User: Which surface of this bacterial HAD family acid phosphatase does the three-helix minibinder cover?

Target: MHKAVIFDIDGTLADSRHRLQYIEQQPKQWDKFFSESLKDRYIPAVYNEYKKHKKAGNKIMILTGRPEVQRTITEEWLYKKDIRYDELYMCPNKLTNTPQHEVKEAVILSLILQYKLIAAYDDNELMKPIYNRLNIPFFLVQNNKIKE

Starting binder: MSPAELRRRLRDLLVIIIVARRKGGSTPATKKRLKREVREQTADLPDEIRDPFRSFANAVIDRL

Backbone model:
């Protein structure tokens, strides 16, 4: 089986903090919050891990809670940041009411049959017990830094 | 449909089935319902893609 690594986007590869202003006030400007995602800066500590794994020949799997309807803008951002991935998995539109960590766990379970998952990067603490149960090394991202 | 779009569609279907299977548990009714859903959602695929995918998805439904 090929070795693969998993990267989240929001709060992991991408710094979304500059656009939070659009949903912190009423009325919430969801359309602008999403469209401004193209202006996200990458998080250097995580980007360096991506480059390390890419150079090592590991498959790059991107696993985001963003719903599938946002695929085009998400792919554009990844292309602009020169992030080359083998798979981009997004939340199926049918599952938008399911907690994101549960959707991500289902994706991970579907991937362990095909890949040796050797590292995962996410800013969501709820992913820690999921990766721990599966013996997948998990690196929590907080404040644009890798903790662990 | 491109090969990449087909792979994405089948992965999404598998993920939906896994989430539903975990919610419904190991009952025969849940397994039967999910196998029917797999059948319905793959009916438009060529046999050489459809049949292996159905076999795999059904095994996941049974063993998860």
């Amino acid at each position: 089986m090929h070795k693969a690594v998993i990267f989240d986007i929001d709060g992991t590869l991408a710094d979304s903090r500059h656009r939070l202003q659009y949903i912190e006030q009423q009325p919430k400007q969801w359309d602008k919050f999403f469209s401004e995602s193209l202006k996200d800066r990458y998080i250097p500590a995580v980007y360096n891990e991506y480059k390390k794994h890419k150079k090592a020949g590991n498959k790059i799997m991107i696993l985001t809670g963003r719903p599938e309807v946002q695929r085009t803008i998400t792919e554009e951002w990844l292309y602009k940041k020169d992030i080359r991935y083998d798979e981009l998995y997004m939340c199926p539109n049918k599952l938008t009411n399911t907690p994101q960590h549960e959707v991500k766990e289902a994706v991970i379970l579907s991937l362990i049959l095909q890949y040796k998952l050797i590292a995962a990067y996410d800013d969501n603490e709820l992913m820690k017990p999921i990766y721990n149960r599966l013996n997948i090394p998990f690196f929590l991202v907080q404040n644009n830094k890798i903790k662990e | 449909m491109s090969p990449a779009e087909l792979r994405r569609r089948l992965r999404d279907l598998l993920v939906i089935i896994i989430v539903a299977r975990r919610k419904g548990g190991s009952t025969p009714a849940t397994k039967k319902r999910l196998k029917r859903e797999v059948r319905e959602q793959t009916a438009d695929l060529p046999d050489e893609i459809r049949d292996p995918f159905r076999s795999f998805a059904n095994a996941v439904i049974d063993r998860l």

Advisor: Mainly the target's helix from E102 to I112, the neighbouring strand around Y89, the loop holding P92, K94 and L95, and a charged patch at E68 and R71. The binder's first helix makes most of the contact. All structures and binding effects here are computed, not measured. Each variant is built on the best design so far, called the reference, and compared with it.

User: Binder R8 forms a salt bridge with target E68 and lies against R71, while binder V15 packs on target V107. How does R8E with V15W stack up against the starting design?

Advisor: Far behind in predicted binding, with no reliable pose. Glutamate may repel target E68, and tryptophan may be too bulky for valine's place, but the two effects can't be separated.

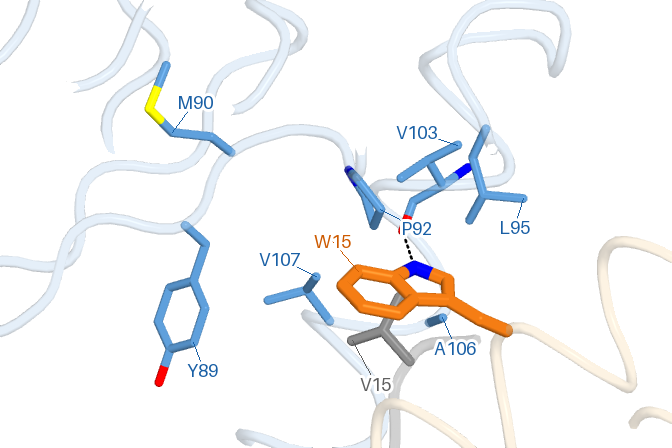
V15W amid target residues including P92, V103 and V107, with the old side chain gray, the new one orange and the target's residues blue. Here and below, any dashes link polar atoms that lie close in one sampled model; the text counts only contacts that most of the models share.

User: Binder I16 rests on the target's P92, K94 and L95. What's I16K likely to do to binding?

Advisor: Likely diminish it greatly. The binder finds no dependable placement, perhaps because lysine brings charge to a nonpolar contact, right beside the target's own K94.

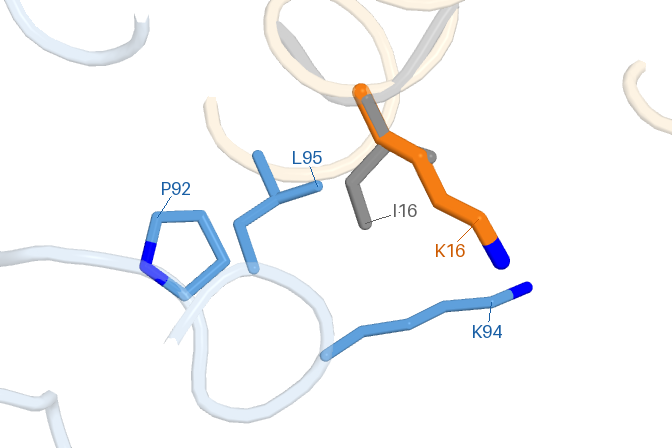
I16K laid onto the earlier design's pose, with target P92, K94 and L95.

User: Binder R7 has no steady target contact. Which binds more tightly, the R7Y variant or the reference?

Advisor: The reference, by a wide predicted margin. The variant's pose is uncertain, and the contacts don't explain why.

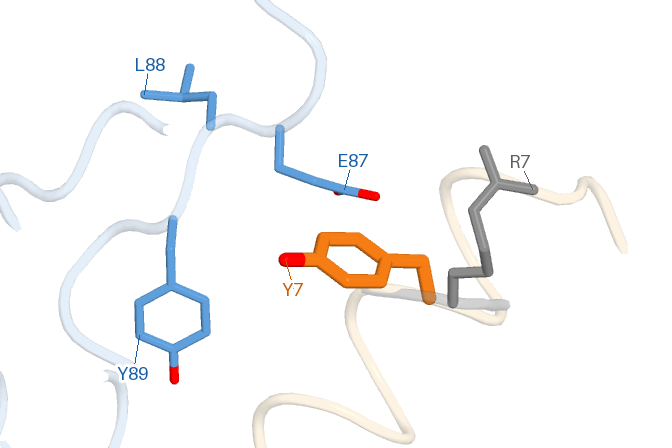
R7Y laid onto the earlier design's pose, with target E87, L88 and Y89.

User: Binder D12 touches target P92 and sits near the like-charged E68. What would you expect from D12N together with V15M, at the valine on target V107?

Advisor: Probably weaker binding, and no clear pose emerges. Asparagine should relieve the repulsion, so either aspartate has another role or the longer methionine fits poorly.

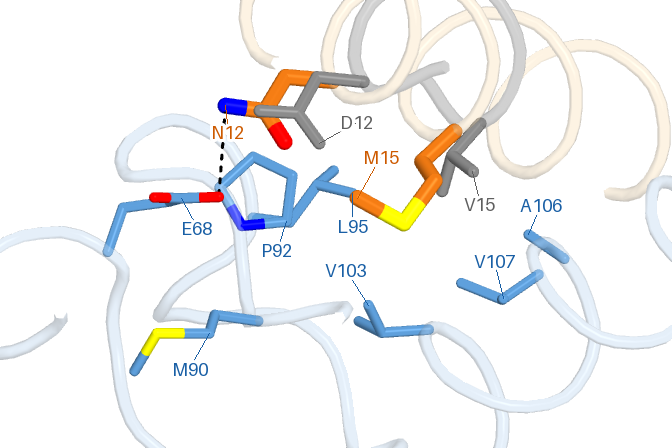
V15M and D12N near target E68, P92 and V107.

User: Is R8M, replacing the arginine paired with target E68, expected to increase affinity?

Advisor: No, a large decrease is expected, and the binding mode becomes uncertain. Methionine is long but uncharged, which suggests that the salt bridge matters.

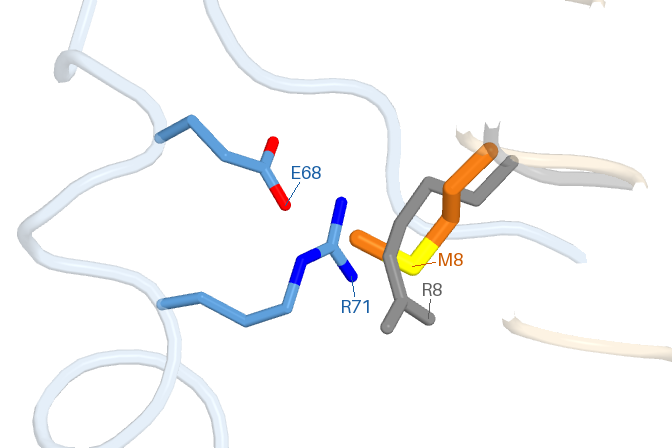
R8M laid onto the earlier design's pose, with target E68 and R71.

User: Binder R22 pairs with target E105 and packs on L109, while binder K23 only grazes target T98. Would a variant with R22L and K23R bind less well than the reference?

Advisor: No, it is predicted to bind better, and becomes the reference. Binder L22 gives up the salt bridge but stays on target L109, and binder R23 forms a new one with target E102. Leucine plausibly suits its nonpolar neighbour while arginine reaches the acid, though neither swap can be credited alone.

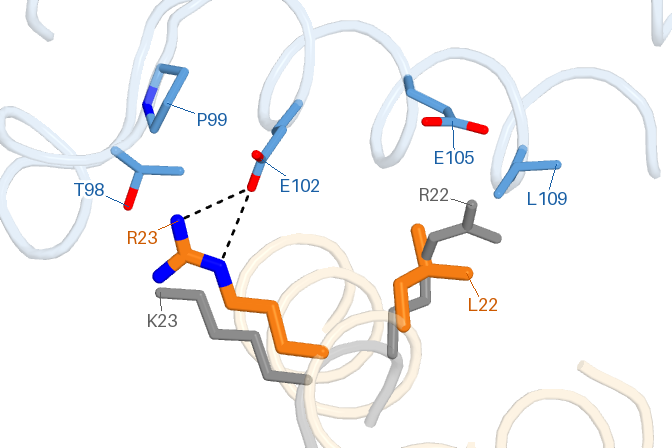
R22L and K23R beside target E102, E105 and L109.

User: V38, in the binder's second helix, makes no lasting contact with the target. How does V38I stack up against the reference?

Advisor: Ahead of it in the predictions, so the swap is kept. Binder I38 stays off the target too, but binder L64 now meets target L109. The larger side chain may adjust how the binder's helices pack together.

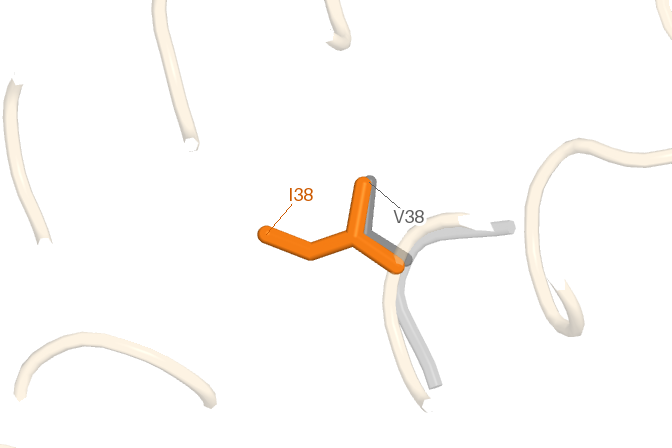
V38I, with no target residue close enough to be drawn.

User: What's R8H likely to do, at the arginine that bridges to target E68 and leans on R71?

Advisor: Likely diminish binding. Histidine only brushes those two target residues. Shorter and mostly neutral, it presumably can't supply the salt bridge, a shortcoming shared with glutamate and methionine.

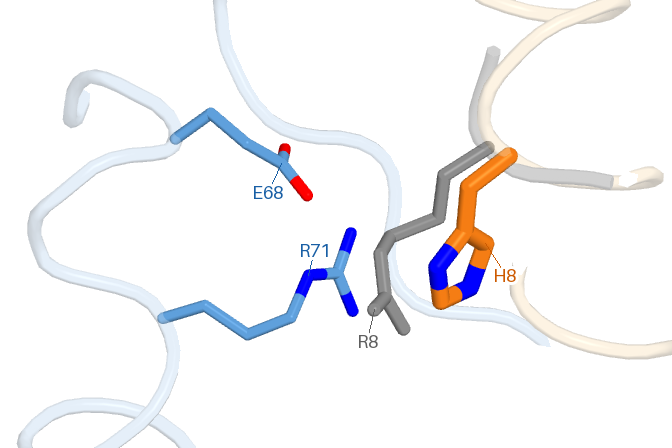
R8H next to target E68 and R71.

User: Binder I18 lies across the target's A106, L109 and S110. Which binds more tightly, the I18T variant or the reference?

Advisor: The reference, by far, as modelled. Threonine keeps only target A106, and binder L14 loses target S110. A smaller, polar side chain seems unable to fill this stretch of the helix face.

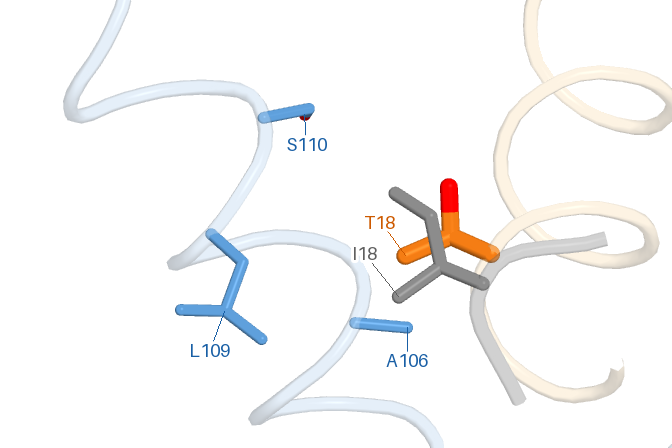
I18T facing target A106, L109 and S110.

User: Binder R11 packs against target Y89. What would you expect R11W to do to binding strength?

Advisor: Probably weaken it severely. No trustworthy pose results. Tryptophan can stack on tyrosine, but its rigid rings may not fit where a flexible arginine does.

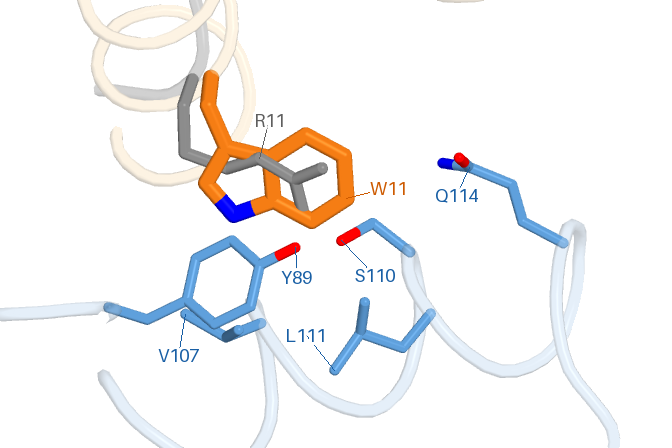
R11W among target residues including Y89, V107 and S110.

User: Binder L6 has no steady target contact, and F56, in the binder's third helix, rests on target L113. Is L6K with F56H expected to increase affinity?

Advisor: Yes, an increase is expected, and both swaps carry forward. Binder K6 remains out of contact, while binder H56 hydrogen-bonds to the backbone of target S110 and packs on Q114. A ring with a polar nitrogen may suit this end of the target helix, though L6K could also contribute.

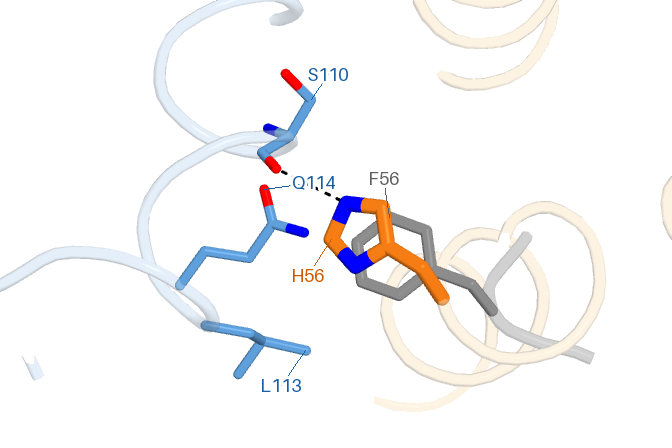
F56H near target S110, L113 and Q114.

User: Binder A4 holds no steady contact, and binder I18 still spans target A106, L109 and S110. Would A4K with I18T bind less well than the reference?

Advisor: Yes, much less well, by prediction. Binder K4 gains no contact, and binder T18 retains just target A106. Binder H56 and V60 pick up target L113 and S110 respectively, but H56 loses its hydrogen bond. Given its earlier result, I18T is the likelier cause.

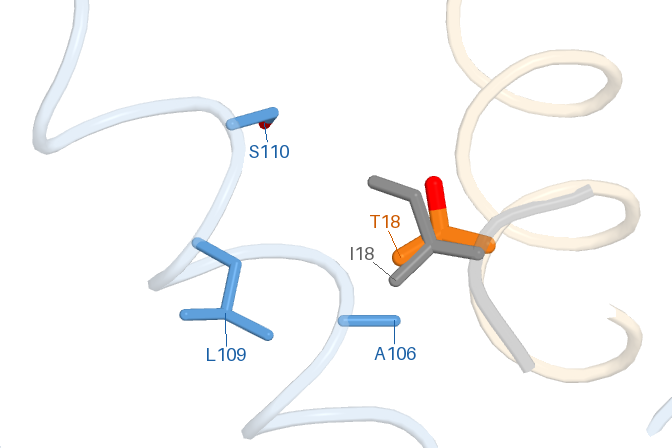
I18T with target A106, L109 and S110.

User: Binder D12 sits on target P92 near E68, and binder H56 engages target S110 and Q114. How does D12K with H56Y stack up against the reference?

Advisor: Far behind in computed binding, without a convincing pose. Lysine might have paired with target E68, but any benefit is invisible here. Tyrosine may be too long to keep histidine's hydrogen bond, and either swap could be responsible.

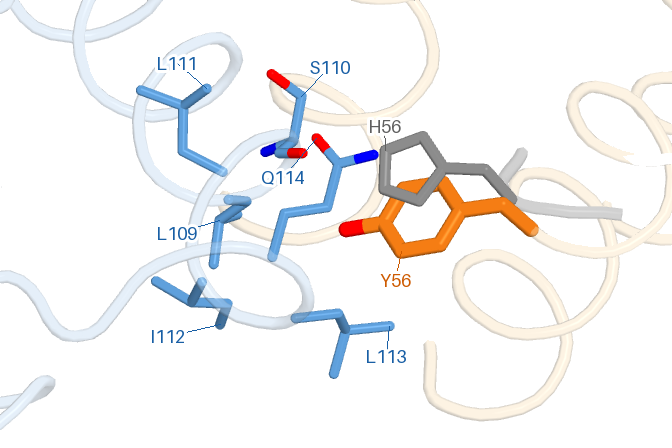
H56Y laid onto the earlier design's pose, with target L109 through Q114.

User: What's I18T alone likely to do in this reference, where the isoleucine covers target A106, L109 and S110?

Advisor: Likely diminish binding sharply. Threonine again touches only target A106. Binder H56 gains target L113, and binder V60 gains target S110 and L113, but this apparently can't replace isoleucine's packing. The drop doesn't require A4K.

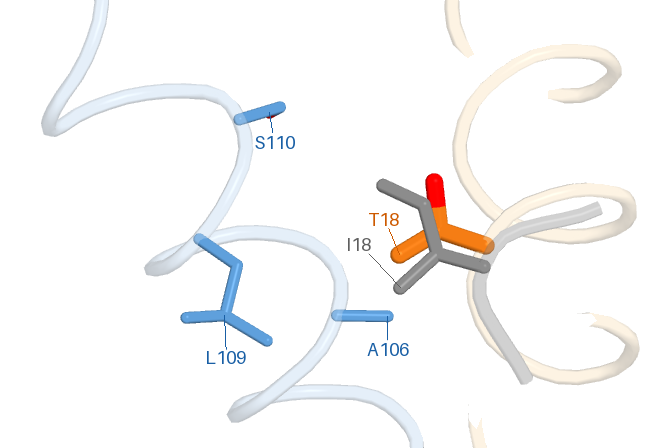
I18T opposite target A106, L109 and S110.

User: Binder R11 still lies on target Y89. With R11W made in the present reference, which of the two binds more tightly?

Advisor: The reference is predicted to, by a large margin. This time tryptophan settles on target Y89 and V107, and binder H56 gains target L113. However, binder L14 loses target S110, and binder I18 loses target L109 and S110. The bulky rings probably lever the first helix away.

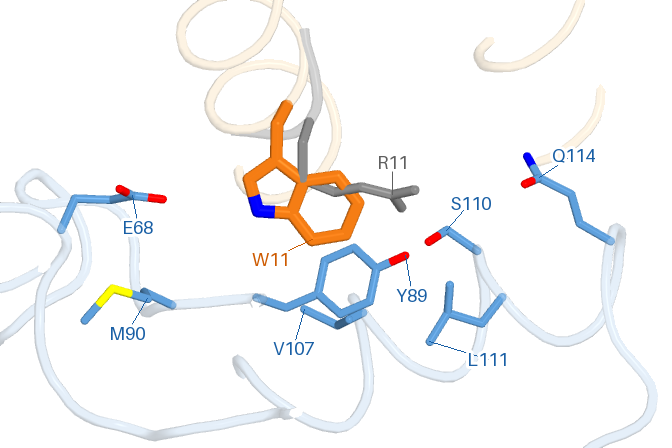
R11W surrounded by target residues including Y89, V107 and S110.

User: R63, in the binder's third helix, packs on target L113. What would you expect R63M to do?

Advisor: Probably strengthen binding, so it is kept. Methionine holds on to target L113 and adds I112. A flexible, uncharged side chain likely suits this hydrophobic pair better than arginine.

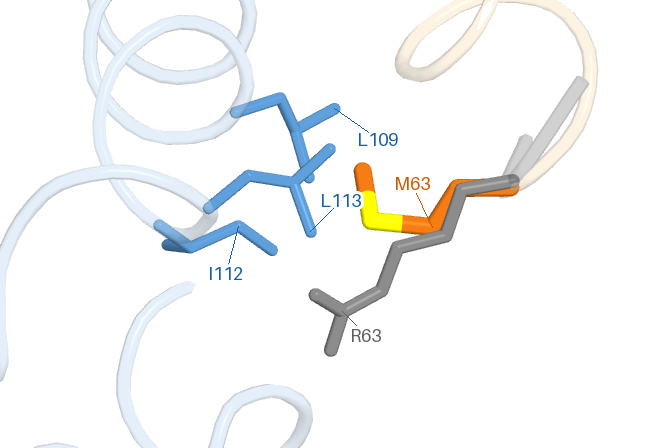
R63M beside target L109, I112 and L113.

User: Which design comes out best overall?

Advisor: The one carrying L6K, R22L, K23R, V38I, F56H and R63M. It is predicted to bind far better than the start, with a confidently modelled interface.

Final binder: MSPAEKRRRLRDLLVIIIVARLRGGSTPATKKRLKREIREQTADLPDEIRDPFRSHANAVIDML

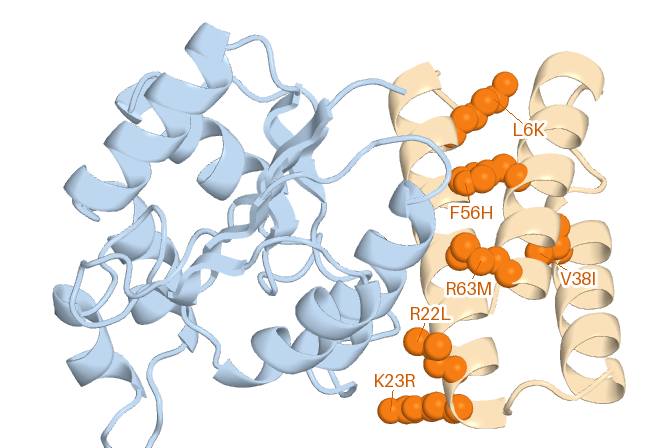
The whole final complex, with the target pale blue, the binder pale orange and side chains that differ from the start as orange spheres.

User: What does this target want from a binder?

Advisor: The predictions favor a nonpolar core on the binder's first helix: L14 on target S110, V15 on target P92 and V107, I16 on target K94 and L95, I18 on target A106, L109 and S110, and L22 on target L109.

Around that core they favor arginines reaching the target's acids: binder R8 to E68, R23 to E102, and R11 to E87. In the final model, binder R11 also packs on target Y89 and hydrogen-bonds to the backbone of target L88.

Toward the binder's C-terminus, they favor H56 bonding to the backbone of target S110, M63 covering target I112 and L113, and L64 on target L109. Binder I38 appears to help indirectly.

They argue against removing the positive charge at binder position 8, or placing tyrosine at 7, tryptophan at 11, lysine at 16 or threonine at 18. Swaps at 12 and 15, and tyrosine at 56, fare poorly only in combinations, so the case against each is less certain.